The target is a KfrA N-terminal DNA-binding domain-containing protein from Pseudomonadota. Its site is a helical stretch where a stripe of hydrophobic side chains runs between charged ones.

Target sequence: MSPKVQVDQYFAALERLKARGEPISNDAVALEAGRGRGSIKKSRPAHAELIAAIDNAMTEQQETRVAVNPVPGLKSDIEELKRRLDQSLDREVALLHELYDLRAKVNQLSEENRQLKIGRLVPVK

Starting minibinder, 86 residues: SYYEEMKEIFEELKEIANKIANRILEKKSALKNTSDKLNKADFRYLIRGNKKDLRELKAYFLNVMKKTAFKKDSEQFLKDVEKEIA

The two are predicted to dock like this:
């Protein structure tokens, strides 16, 4: 098989990947052409134009995906999650404070009840 | 790059999860150090709430992994989270 025919098969594989919107890489093009991973080599001058075309297609694919970019929405979600976590901590602290206050009140009422039973208590407000 | 930004997103999610897990561990330690039955009940209640928060975060994390097809370096983190939820 001539080197020109081999390289043409790789270019055809690249175009099929582009048309289907599949991930583009040297290995993906090689596998699409029916050849092994690593069959496209930087050390081969006959592959130089092919490798440049693959790199350009990878760049274009990345730029298209950035146009539908999830990152800003995810960053907004993270800030909301951080806010909810801070609120959760505030609720935990407030609940513990309320529980300790209630326990102090129960202890106070229990002591007042004990004193009333033995006839000694002046009620505490 | 998109890859680096997604790594940062997942690292921030891991940091939030670790913060919740640390709250659980702190309350478990307080449980060991208290003999008061009411204090134990309070800490168990708060731990249950922290576990609920961690379950919700795990679900969001998995959903983001699926929607973005991004799975880099998450397997051990998810195992650790599942251990804390149990």
């Amino acid at each position: 098989m001539s080197p020109k025919v081999q390289v043409d098969q790789y270019f055809a594989a690249l175009e099929r990947l582009k048309a289907r919107g599949e991930p583009i890489s040297n290995d993906a093009v090689a596998l699409e052409a029916g050849r092994g991973r690593g069959s496209i080599k930087k050390s081969r001058p006959a592959h130089a134009e092919l490798i440049a075309a693959i790199d350009n297609a990878m760049t274009e694919q990345q730029e298209t995906r950035v146009a539908v970019n999830p990152v800003p929405g995810l960053k907004s979600d993270i800030e909301e999650l951080k806010r909810r976590l801070d609120q959760s901590l505030d609720r935990e602290v407030a609940l513990l404070h309320e529980l300790y206050d209630l326990r102090a009140k129960v202890n106070q009422l229990s002591e007042e009840n004990r004193q009333l039973k033995i006839g000694r208590l002046v009620p505490v407000k | 790059s998109y890859y680096e930004e997604m790594k940062e997103i997942f690292e921030e999610l891991k940091e939030i999860a670790n913060k919740i897990a640390n709250r659980i561990l702190e309350k478990k330690s307080a449980l060991k150090n208290t003999s008061d039955k009411l204090n134990k009940a309070d800490f168990r209640y708060l731990i249950r709430g922290n576990k609920k928060d961690l379950r919700e975060l795990k679900a969001y994390f998995l959903n983001v992994m699926k929607k973005t097809a991004f799975k880099k370096d998450s397997e051990q983190f998810l195992k650790d989270v599942e251990k804390e939820i149990a």

All structures and outcomes here are computed, and none is measured. Each variant mutates the incumbent, the best binder so far, and is set aside unless stated otherwise.

What does L38->D + L46->N do in the binder's second helix, where the leucines touch target R103 and L96, respectively?

Predicted affinity is about unchanged. D38 only grazes R103, while N46 hydrogen-bonds to target E92, which loses its bond to binder N50. New polar contacts may offset the lost packing.

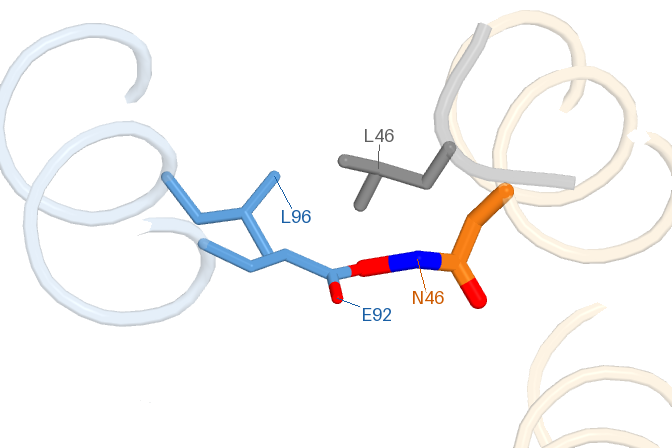
L46->N beside target E92 and L96, with the old side chain gray, the new one orange and target residues blue. These views use one predicted model apiece and draw its polar contacts as dashes; only those that persist from model to model count as bonds in the text.

How about L46->Y + L57->I, where L46 rests on target L96 and L57 brushes target L81?

This variant is a poorer predicted binder. It has no reliable modelled placement, so crowding by the tyrosine is only a guess.

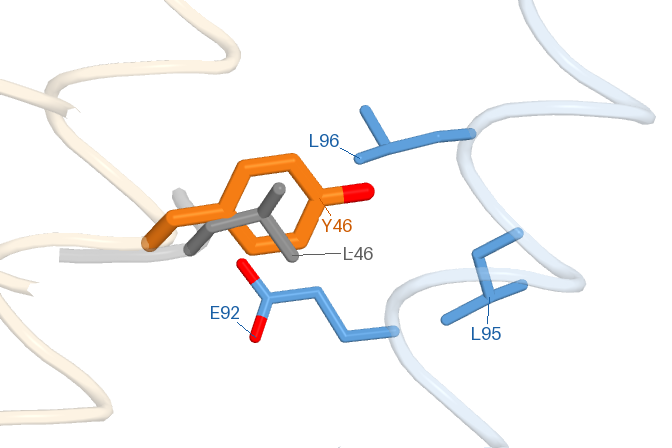
L46->Y with target E92, L95 and L96.

Binder E12 touches target I78 and pairs with K82 near E79, while binder D42 touches target L99 and pairs with R103. What follows from E12->R + D42->N?

Predicted affinity decreases, and the binding geometry is uncertain. Both mutations remove an acid facing a positive target residue, which probably costs the salt bridges.

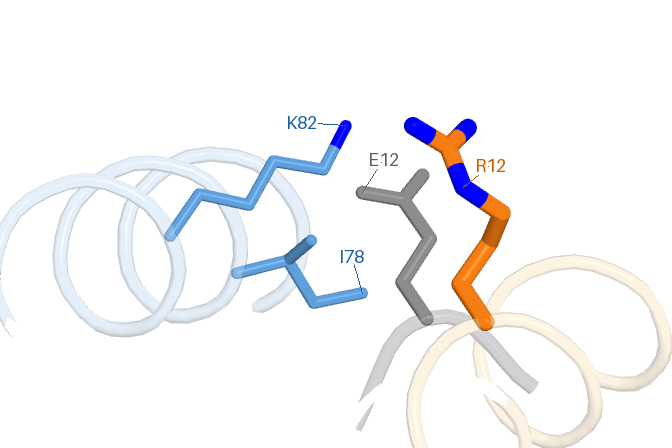
E12->R with target I78 and K82.

In the first helix, I20 and R23 lie against target L85, and R23 also bonds to its backbone and touches target L89. How does I20->F + R23->Y fare?

The pair is expected to hurt. No dependable pose emerges; the rings may be too bulky for this stretch.

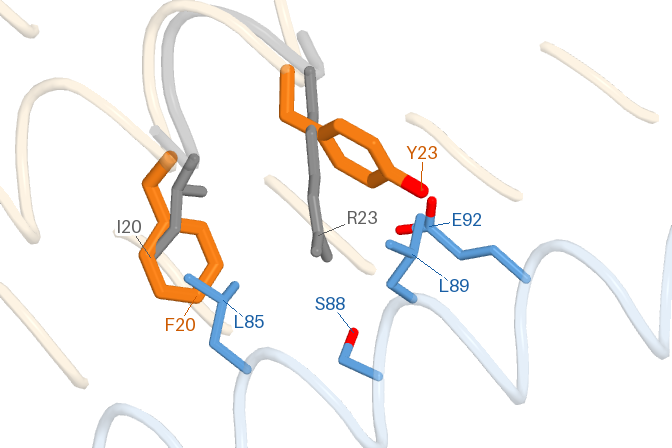
I20->F + R23->Y overlaid on the incumbent's pose, with target L85, S88, L89 and E92.

What about E5->D + N39->R, when E5 in the first helix touches target V71 and N39 in the second hydrogen-bonds to target R103?

Predicted affinity increases greatly, and this variant becomes the incumbent. D5 keeps V71 and forms a salt bridge with target K75, as does binder E8. R39 packs against target L96 and bonds to its backbone, despite the nearby positive charge of R103. Charge pairing and arginine's reach may both contribute, but their shares cannot be separated.

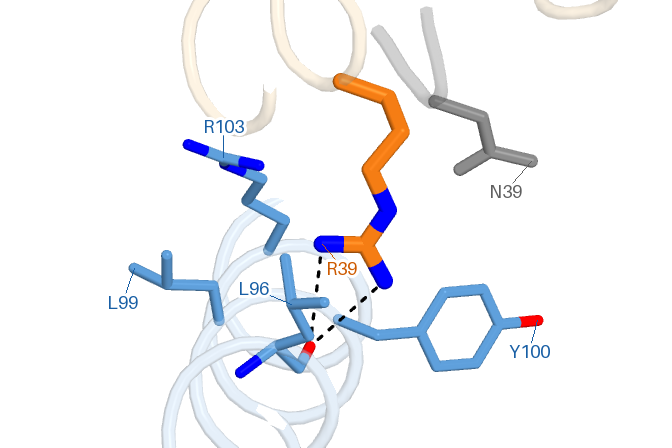
N39->R with target L96, L99, Y100 and R103.

With I20 against target L85 and the second helix's Y60 against target L81, what comes of I20->N + Y60->F?

The result is a much poorer predicted binder, with no settled pose. Polar asparagine probably suits the leucine stripe badly, though losing the tyrosine hydroxyl may also matter.

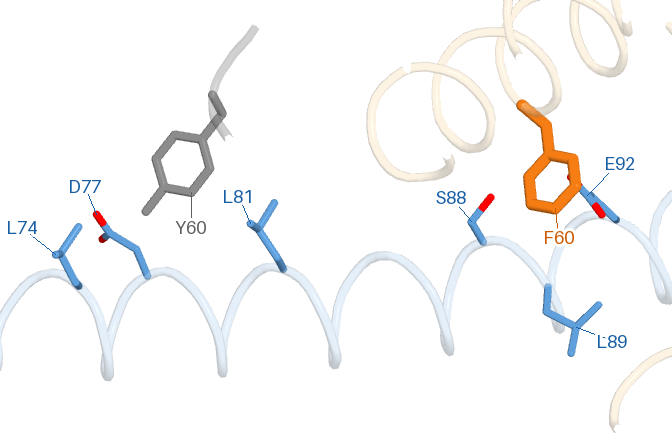
Y60->F overlaid on the incumbent's pose, with target residues including L74, D77 and L81.

Binder I9 nestles among target L74, K75 and I78, and binder K27 pairs with target E92. What does I9->G + K27->V do?

Predicted affinity decreases sharply. G9 scarcely reaches L74 and I78, and V27 has no lasting contact. Lost packing, the lost K27 salt bridge and glycine's tendency to loosen helices are all plausible causes.

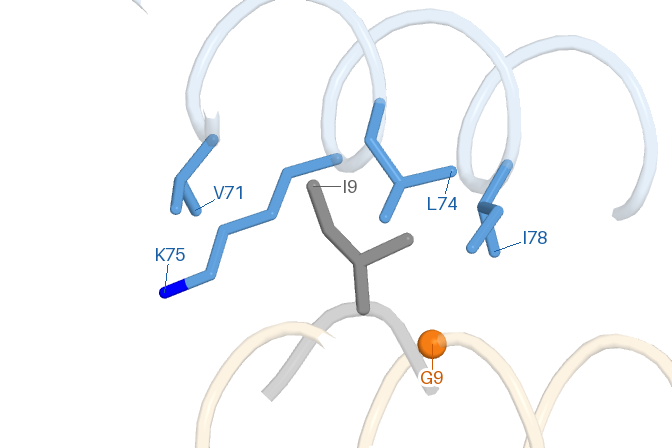
I9->G with target V71, L74, K75 and I78.

And E12->Y + D42->F, where the acids pair with target K82 and R103 and lean on target I78 and L96?

These mutations are expected to hurt badly. The new contacts cannot be assigned with confidence, but neither ring supplies the negative charge that K82 and R103 seem to favor.

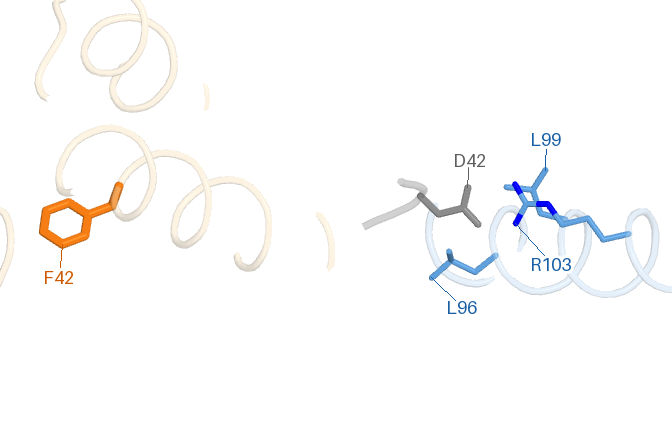
D42->F overlaid on the incumbent's pose, with target L96, L99 and R103.

How does E12->D + R39->N compare, given that E12 engages target I78 and K82, and R39 holds target L96?

It is a poorer predicted binder. D12 keeps I78 but loses the K82 salt bridge, and N39 finds no stable partner. Both side chains may simply be too short.

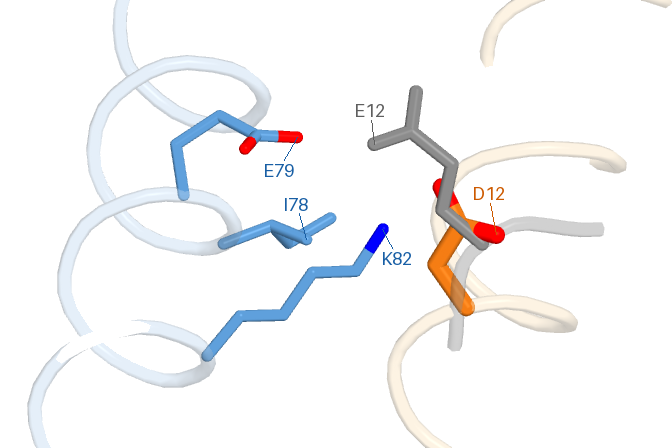
E12->D with target I78, E79 and K82.

Binder L13 meets target I78, and binder L46 meets target E92 and L96. What happens with L13->E + L46->V?

Predicted affinity decreases steeply, and the binder cannot be placed reliably. A charge beside hydrophobic I78 is probably costly, and valine is shorter and less suited to helices than leucine.

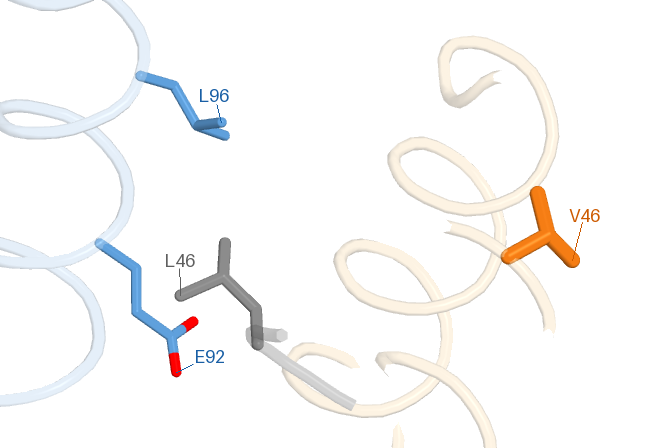
L46->V overlaid on the incumbent's pose, with target E92 and L96.

What of I20->L + R39->H, which alters the residues on target L85 and L96?

The combination is expected to hurt. L20 only skims L85, and binder R23 loses it too. H39 moves to target Y100, giving up the L96 backbone bond. Side-chain shape seems to matter even when the chemistry is similar.

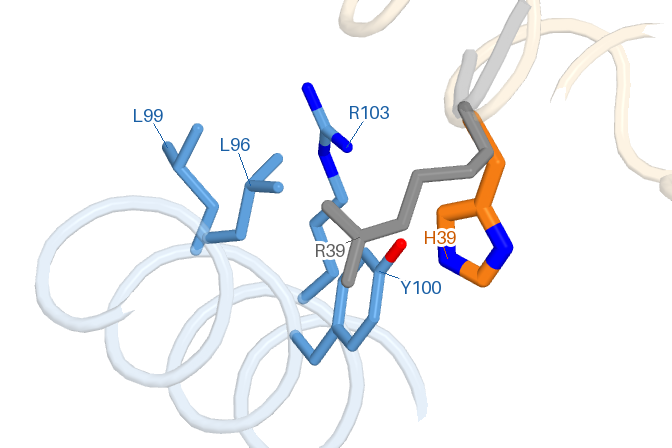
R39->H with target L96, L99, Y100 and R103.

Binder Y3 makes no regular target contact, whereas binder N50 hydrogen-bonds to target E92. Where does Y3->D + N50->W lead?

It gives a much poorer predicted binder. D3 stays off the target, W50 merely brushes E92, and binder R39 lets go of target L96. The lost hydrogen bonds may be responsible, though an effect of D3 on the fold is possible.

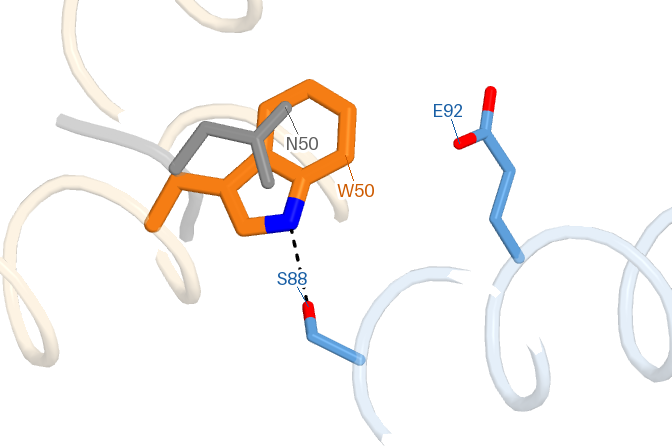
N50->W with target S88 and E92.

What is the effect of R39->N + A69->S, with R39 on target L96 and A69 in a loop outside the interface?

There is a large decrease in predicted affinity. N39 touches target L99 instead, and binder D5 and E8 lose their salt bridges to target K75. Removing arginine likely contributes, but the contacts do not explain those distant losses.

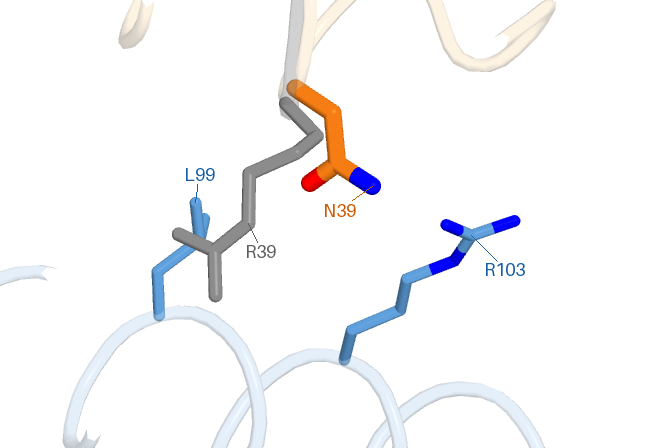
R39->N with target L99 and R103, the incumbent overlaid on the variant's pose.

Binder R23 and R39 bond to the backbone of target L85 and L96, respectively. How does R23->I + R39->P turn out?

Predicted affinity decreases. I23 rests on target L89 and P39 on target R103, with neither bond retained. The loss at L96, or strain from proline in the helix, may be the cause.

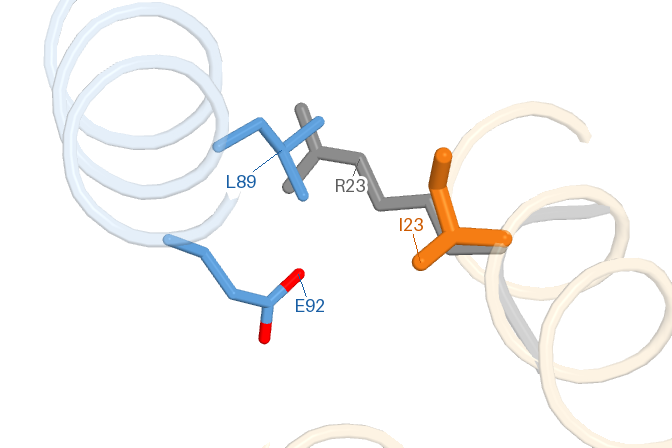
R23->I with target L89 and E92, the incumbent overlaid on the variant's pose.

What if L13->W + R39->Y replaces the residues touching target I78 and L96?

This is expected to hurt greatly. W13 makes no sustained target contact, and Y39 lies against target Y100 instead of L96. Tryptophan may not fit where leucine does, and tyrosine does not reproduce arginine's backbone bond.

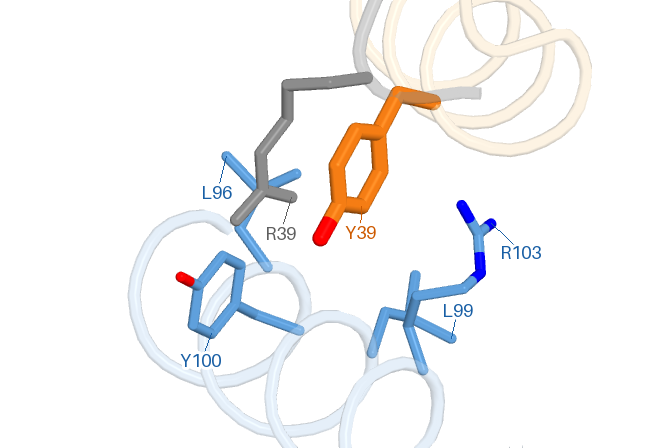
R39->Y with target L96, L99, Y100 and R103.

Binder R23 spans target L85 and L89, bonding to the L85 backbone, and binder L38 touches target R103. What does R23->A + L38->P bring?

It is a better predicted binder and becomes the incumbent. A23 just grazes L89, binder K19 now packs there, and P38 keeps R103. Alanine's preference for helices may outweigh the lost bond, and proline may be tolerated this early in the second helix.

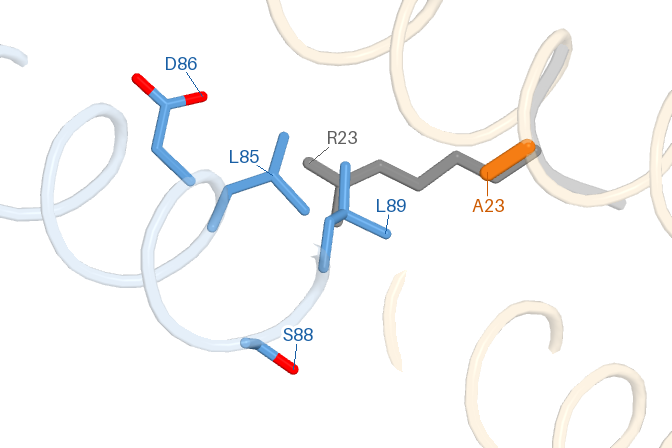
R23->A with target L85, D86, S88 and L89.

How does P38->L + L78->F fare, with P38 on target R103 and binder L78 off the interface in the third helix?

Predicted affinity holds about level, so the incumbent stays. L38 still touches R103, and F78 does not engage the target. This hints that the preceding gain owes more to A23 than to P38, although the extra mutation leaves room for doubt.

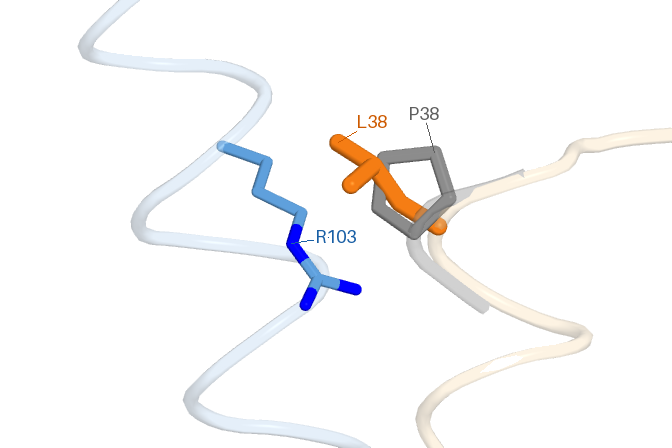
P38->L with target R103.

The best design overall carries E5->D + R23->A + L38->P + N39->R. It is a far better predicted binder than the start, with a confidently modelled interface.

Final sequence: SYYEDMKEIFEELKEIANKIANAILEKKSALKNTSDKPRKADFRYLIRGNKKDLRELKAYFLNVMKKTAFKKDSEQFLKDVEKEIA

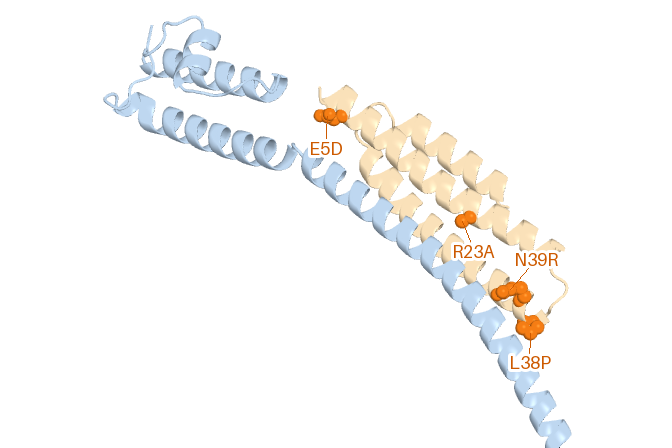
The final complex, with the target pale blue, the binder pale orange and side chains that differ from the start as orange spheres.

What, then, does this target want from a binder?

The predictions favor hydrophobic side chains along its stripe: binder M6, I9, L13 and V64 around target L74 and I78, Y60 on target L81, I20 on target L85, and F43 and L46 on target L96. Alongside, they favor complementary charges: binder D5 and E8 for target K75, E12 for K82, K19 for D86, K27 for E92 and D42 for R103. Binder N50 hydrogen-bonds to target E92, and a long arginine at binder position 39 reaches the target's L96 backbone. Binder position 23 can be small, and 38 accepts leucine or proline.

Because the mutations come in pairs, single-position lessons remain inferences. Still, the predictions disfavor glycine at binder position 9, polar or aromatic residues at 13 and 20, removing the acids at 12 and 42, a bulky ring at 50, and every replacement tried for R39.